# Designing a minibinder against a PemK/MazF family toxin

The target is a type II toxin-antitoxin system PemK/MazF family toxin from Halobacteria.

Target sequence: MAYPQSAIVIAEDPFGNAPKRPYLILSNDHVPFYGQEYIAVVITTTARTEAIELTTNRFEKGRLPQMSYVSPWSVLTLKDWMITKQPAKATDTTVDDVRQEMEAYLRTD

Starting binder sequence: DDVDRLIEVIVEQAFKGWYLLNAEPYTYNGHKRLLMKFVKYDPETRKPDEVKILFLDLETQDVEEVN

The two are predicted to dock like this:
Amino acid sequence: MAYPQSAIVIAEDPFGNAPKRPYLILSNDHVPFYGQEYIAVVITTTARTEAIELTTNRFEKGRLPQMSYVSPWSVLTLKDWMITKQPAKATDTTVDDVRQEMEAYLRTD
Amino acid sequence: DDVDRLIEVIVEQAFKGWYLLNAEPYTYNGHKRLLMKFVKYDPETRKPDEVKILFLDLETQDVEEVN
Repeated sequence: MAYPQSAIVIAEDPFGNAPKRPYLILSNDHVPFYGQEYIAVVITTTARTEAIELTTNRFEKGRLPQMSYVSPWSVLTLKDWMITKQPAKATDTTVDDVRQEMEAYLRTD
Repeated sequence: DDVDRLIEVIVEQAFKGWYLLNAEPYTYNGHKRLLMKFVKYDPETRKPDEVKILFLDLETQDVEEVN
């Protein structure tokens, strides 16, 4: 079963021994190799000026155990086999906000 | 747009077996660029086997590969 856009998942660190972390899935079902690979952004517990705070109203289902933040520029490819569970799902508006912040950081103007 | 170009690069690399670990913005000679780190995973151990770095110039949309 593939993880949809806005799923909040727990996955292994790609380089080995670090603790598992949460990620927000950005990709929809049009991404190549959907179900095996996903485009995601990192979720942390460290507040930063640029990060989007995951307040209660940003969750559609579930929650995370600590106040958490999305880093819109911390984008990566997750392999499906790195994902161990999905504790939550964010709202579609949250994904839209992340994309907008990502665009703001990448815009050349 | 710049997000579309970023996603295009990520997808192109995935077809070659390279998976994005992170992207860091920086400025060089007045241009906004992304330093993008990619890995290949060893199919037996499922750990990073090879790493390469691409530079994406967000103003010209050109990619420069190193390593």

Binding was never measured here: every structure and outcome comes from a model that predicts structures.

## Candidate 1

What does L6V/L34M do in the binder's first helix and second strand?

Result: The candidate is a poorer predicted binder than the starting design, which remains the baseline. Both positions stay hydrophobic, but neither design docks reliably, so contacts cannot explain the difference.

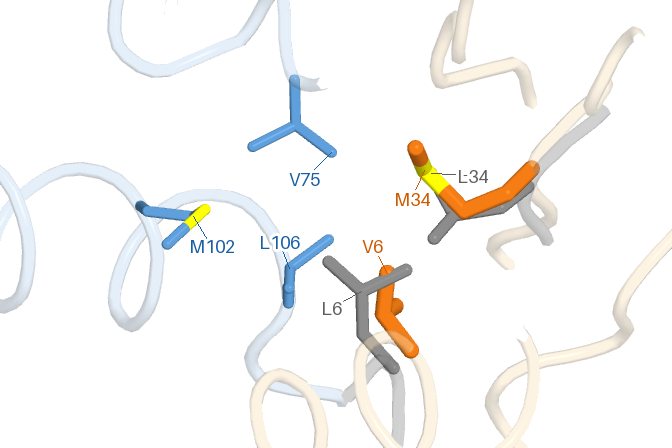
Close-up of L6V/L34M near target Val75, Met102 and Leu106, with old side chains gray, new ones orange and target residues blue. These views use one predicted model apiece and draw its polar contacts as dashes; the description keeps to bonds found in a majority of the models.

## Candidate 2

How does F15Y/Y41W/R46F/P48K fare, spanning the first helix, second strand and a loop?

Result: It underperforms the baseline in silico and is dropped. The placement is still uncertain, and no substitution can be singled out.

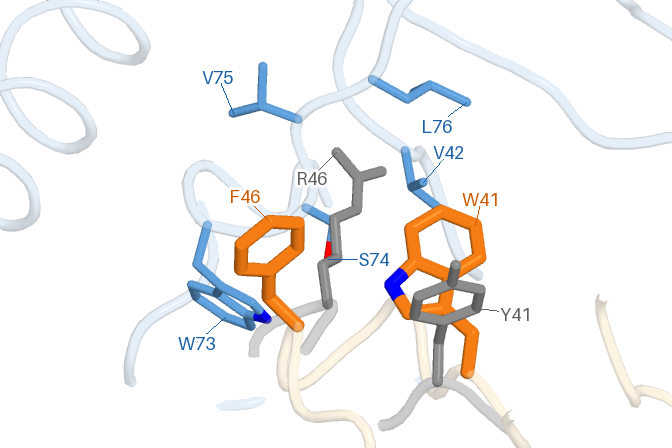
Y41W/R46F near target Val42, Trp73, Val75 and Leu76, with the old binder superimposed on the new pose.

## Candidate 3

What follows from L21W/K32V/Y41V/R46I, in the first two strands and a loop?

Result: This set is inferior by the score, and the baseline stands. Trading charged residues for hydrophobic ones and reshuffling bulk yields no dependable complex to interpret.

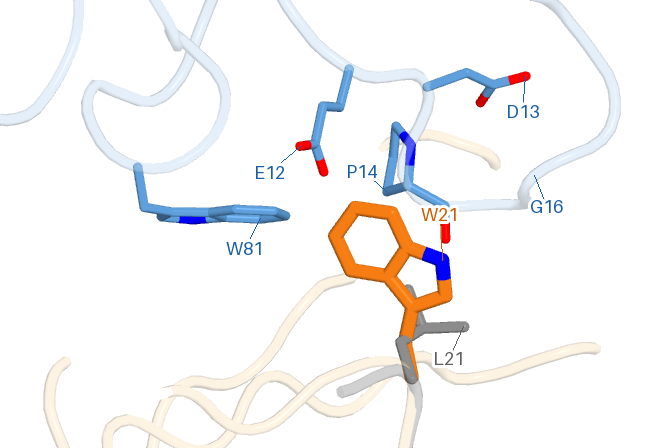
L21W near target Asp13, Pro14 and Trp81, with the old binder overlaid on the new pose.

## Candidate 4

What happens when E59K reverses a charge in a binder loop?

Result: The candidate is predicted to bind better and becomes the baseline. The model now places the binder with confidence. Lys59 only grazes target Thr108, too little contact to explain the gain.

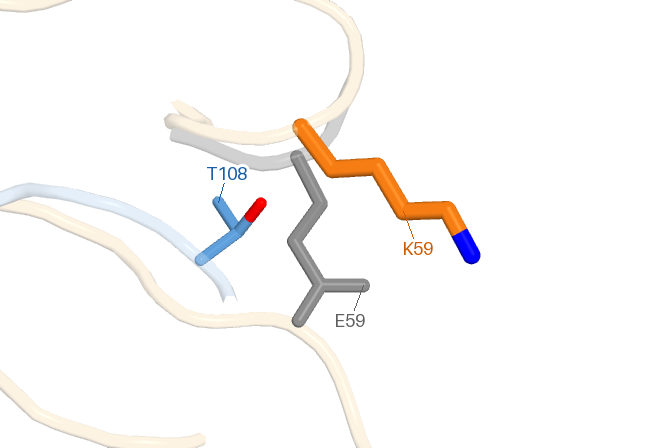
E59K beside target Thr108.

## Candidate 5

How does K59S, a small neutral residue at the same position, compare?

Result: The substitution is predicted to be harmful, so Lys59 stays. The light touch on target Thr108 gives way to uncertain docking. Since neither glutamate nor serine supports a clear pose, lysine's positive charge or reach may matter, beyond simply removing an acid.

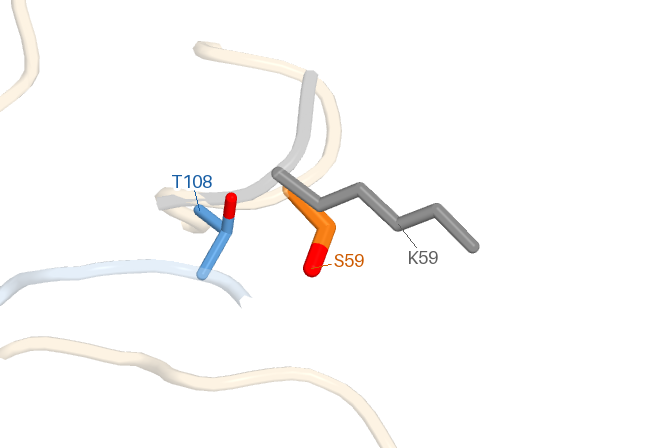
K59S beside target Thr108.

## Candidate 6

What is the effect of D1N/R46Y, at the binder's N-terminus and in a loop?

Result: The pair is predicted to bind worse and is discarded. In the baseline, Asp1 forms a salt bridge with target Arg99 while lying against the like-charged Glu103, and Arg46 rests on target Trp81. The candidate has no reliable pose. Asparagine cannot keep the salt bridge, a plausible cost, though tyrosine could also be responsible.

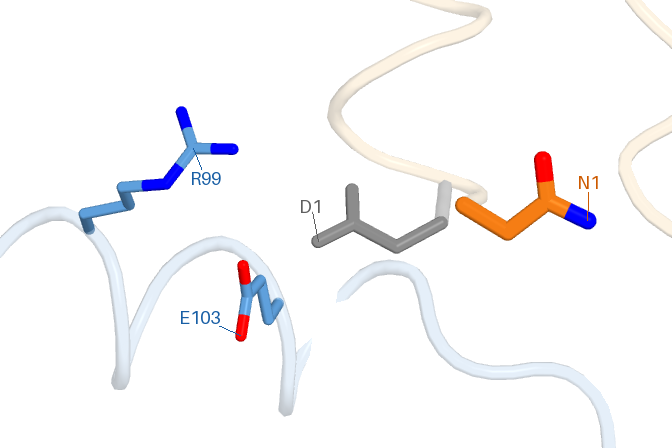
D1N with target Arg99 and Glu103.

## Candidate 7

What does the loop substitution R46H do alone?

Result: It is predicted to be harmless but no real help, and Arg46 is retained. Histidine lies against target Trp81 as arginine does, plausibly because both offer a flat group to the ring. Elsewhere, binder Asp4 loses its salt bridge to target Arg99 without evident cost.

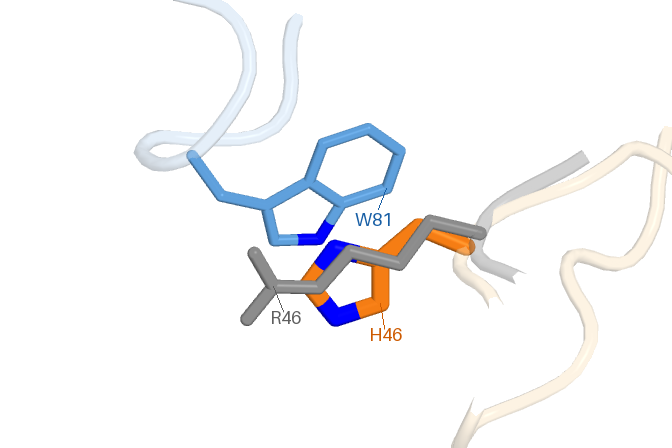
R46H next to target Trp81.

## Candidate 8

How does the first strand respond to L20F?

Result: The candidate is a far poorer predicted binder and is rejected. Leu20 nestles against target Val75 and Leu76 and hydrogen bonds with Thr77, including backbone to backbone, as paired strands do. With phenylalanine, the model cannot settle on a placement. The larger, rigid ring probably crowds the site and holds the strands apart.

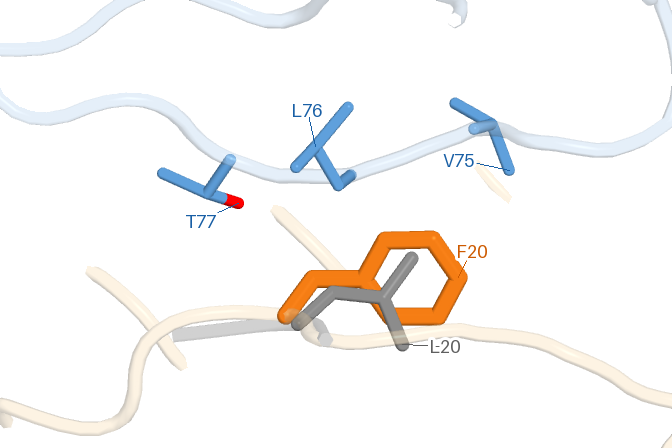
L20F by target Val75, Leu76 and Thr77, with the variant overlaid on the earlier pose.

## Candidate 9

What comes of L58T in a binder loop?

Result: It underperforms in silico, leaving the baseline unchanged. Leu58 makes hydrophobic contact with target Leu106, whereas the threonine version docks uncertainly. A shorter, more polar side chain likely covers that leucine less well.

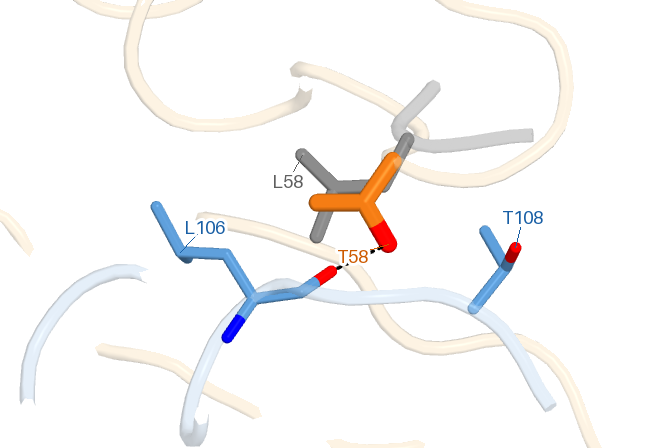
L58T near target Leu106 and Thr108.

## Candidate 10

What does L6P do within the first helix?

Result: The substitution is predicted to be very harmful and is not kept. Leu6 also leans on target Leu106, and the proline variant has no trustworthy pose. Proline lacks the backbone NH needed for helical hydrogen bonding, so it probably distorts the helix as well as removing leucine's contact.

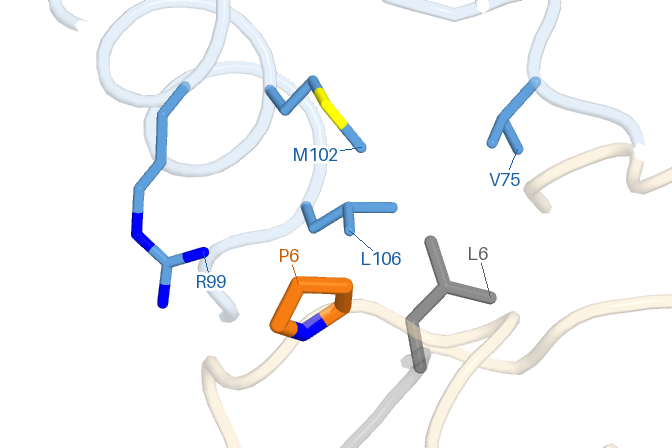
L6P near target Val75, Met102 and Leu106, with the variant superimposed on the earlier pose.

## Candidate 11

How does D2N, at the start of the first helix, compare?

Result: The candidate is superior by the score and becomes the baseline. Asp2 merely sits against target Leu106; Asn2 keeps that contact and hydrogen bonds to its backbone. The likely reason is that an amide can donate to a backbone carbonyl, which a charged carboxylate cannot.

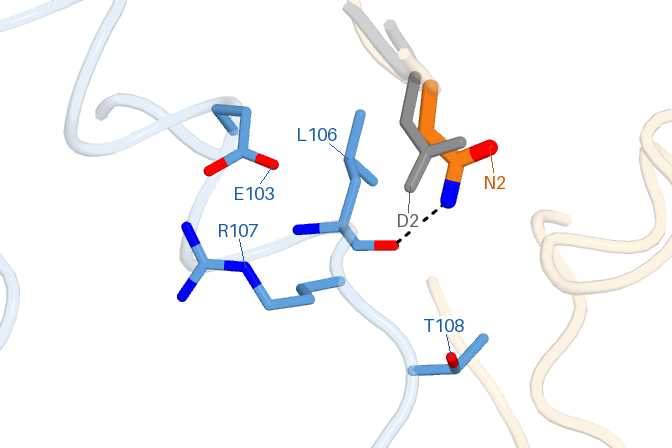
D2N among target Glu103, Leu106, Arg107 and Thr108.

## Candidate 12

What happens with L21N/P25D in the first strand?

Result: This candidate is predicted to bind much worse and is dropped. In the baseline, Leu21 covers target Pro14 and Phe15, and Pro25 meets target Tyr105. Docking becomes unreliable, perhaps because polar groups suit these ring surfaces poorly. The two effects cannot be separated here.

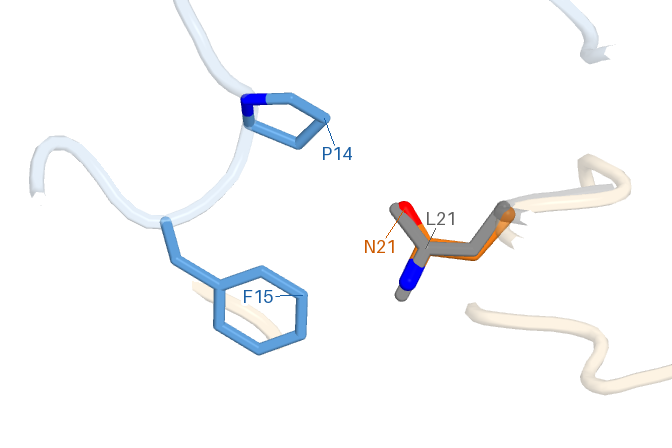
L21N by target Pro14 and Phe15, with the variant placed on the earlier pose.

## Candidate 13

How does R46H fare now that the baseline carries Asn2?

Result: It performs about equally in silico, and Arg46 stays. Either side chain again contacts target Trp81, suggesting that a full positive charge is unnecessary here.

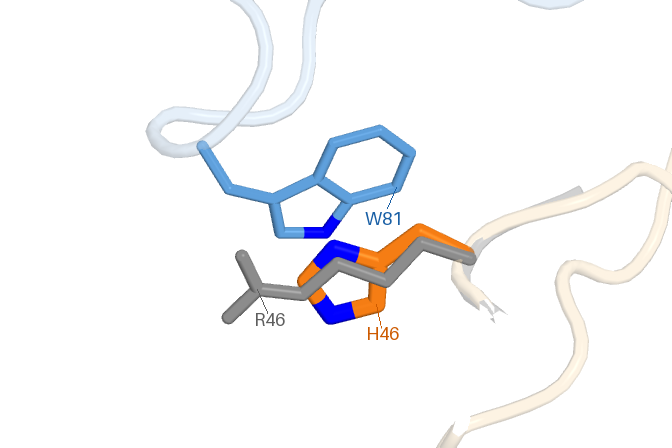
R46H beside target Trp81.

## Candidate 14

What does Y19A/P25V do to the first strand?

Result: The pair outperforms the baseline by a wide margin in silico and is carried forward. Tyr19 hydrogen bonds to target Glu37 and Lys79 and presses against them and Thr77; Ala19 keeps only the Thr77 contact. Val25 meets target Tyr105 as proline does.

Lost contacts do not explain a gain. Alanine may relieve crowding, or valine may form a more regular strand than proline, but neither is tested alone.

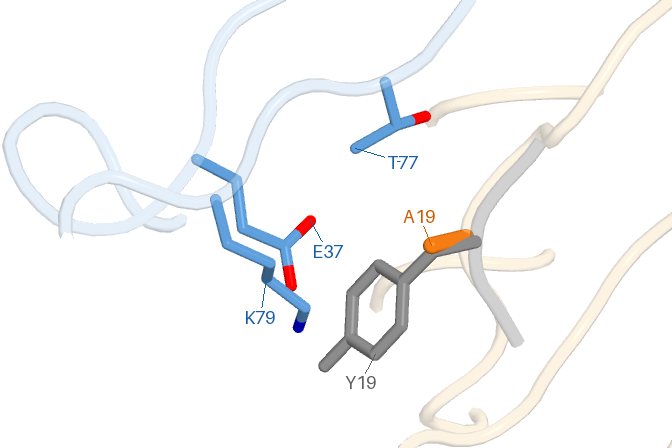
Y19A with target Glu37, Thr77 and Lys79.

## Candidate 15

What is the effect of L21D alone in that strand?

Result: The candidate is far inferior by the score, so Leu21 stays. Leucine lies against target Phe15 in this baseline, while aspartate leaves the complex poorly defined. Together with the asparagine candidate, this suggests that short polar side chains are a poor match for that aromatic surface.

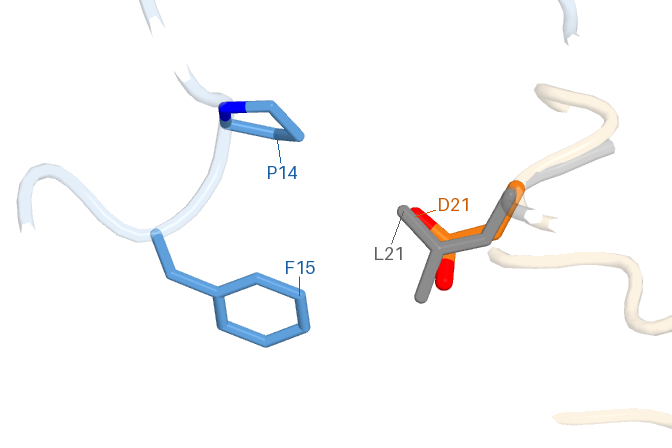
L21D near target Pro14 and Phe15, with the variant overlaid on the earlier pose.

## Candidate 16

How does V3Y/K32D/L34W/Y41Q fare, across the first helix and second strand?

Result: It is a much poorer predicted binder and is discarded. In the baseline, Val3 fits against target Arg99, Met102 and Glu103, and Leu34 against Leu106. Lys32 hydrogen bonds to the backbone of target Tyr105 and Arg107, while Tyr41 spans target Pro14, Lys79, Trp81 and Met82.

The candidate has no dependable pose. Large rings at positions 3 and 34 may clash, aspartate cannot replace lysine as a hydrogen bond donor, and glutamine lacks tyrosine's broad face. Any of these could contribute.

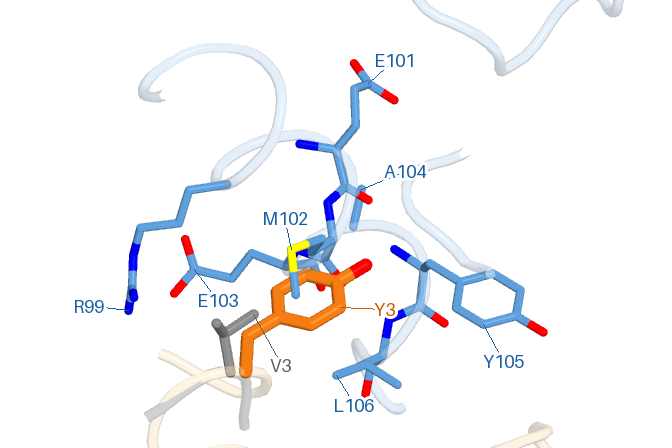
V3Y near target Arg99, Met102, Glu103 and Leu106, with the variant superimposed on the earlier pose.

## Candidate 17

What follows from L6F/V11T/E24K/E65R, in the first helix and the first and fourth strands?

Result: The candidate is predicted to bind better and becomes the baseline. Leu6 by now only skims target Leu106, whereas Phe6 packs against both Val75 and Leu106. Thr11 retains valine's contact with target Pro32. Lys24 brushes target Tyr105, where glutamate has no lasting contact, and position 65 makes none before or after.

Binder Ala14 also reaches target Pro32, and the Val25 backbone gains a hydrogen bond to target Tyr105. Fuller hydrophobic packing by Phe6 is a plausible contributor, but no substitution is isolated.

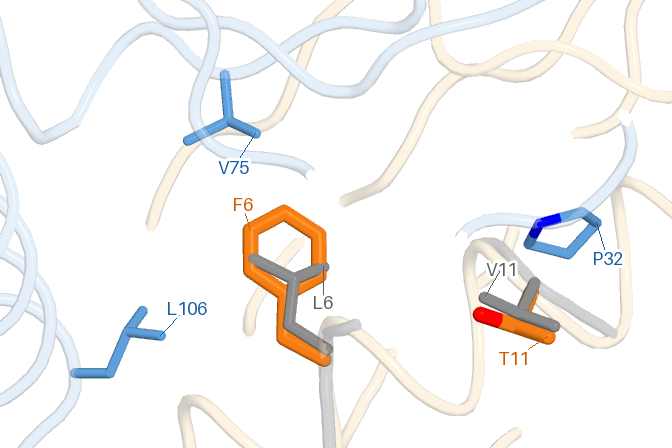
L6F/V11T with target Pro32, Val75 and Leu106.

## What the predictions favor

The best design is candidate 17, which carries D2N/L6F/V11T/Y19A/E24K/P25V/E59K/E65R. It is a far better predicted binder than the start, with a confidently modelled interface.

Final sequence: DNVDRFIEVITEQAFKGWALLNAKVYTYNGHKRLLMKFVKYDPETRKPDEVKILFLDLKTQDVERVN

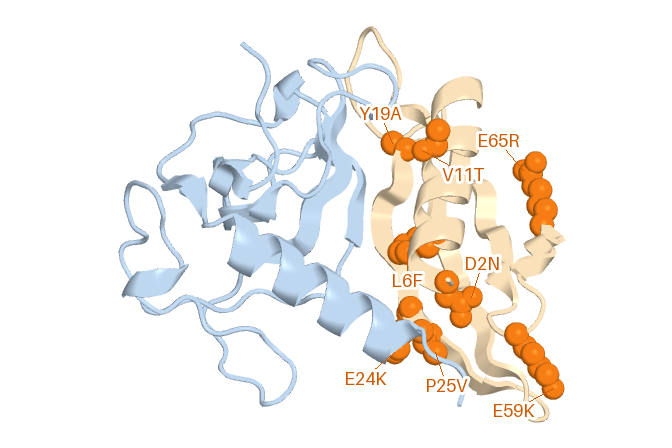
The final complex, with the target pale blue, the binder pale orange and side chains that differ from the start as orange spheres.

The predictions favor hydrophobic cover for target Leu106, supplied by binder Phe6, Leu34 and Leu58. Around it, they favor hydrogen bond donors for the target backbone, from Asn2 and Lys32, with acidic Asp1 and Asp4 facing target Arg99 and compact Val3 beside Met102. Along the same binder helix, Ile7 and Ile10 meet target Ile39, while Thr11, Ala14 and Phe15 cover target Pro32.

The first strand does best with Leu20 pairing against target Val75 to Thr77, flanked by Leu21 and small Ala19, the latter adopted together with Val25. Binder Tyr41 offers an aromatic face to target Pro14, Lys79, Trp81 and Met82. Arginine or histidine serves at binder position 46, and lysine is preferred at 59 for reasons the contacts leave open.

The predictions argue against proline at binder position 6, phenylalanine at 20, short polar or acidic residues at 21, threonine at 58, and serine or glutamate at 59.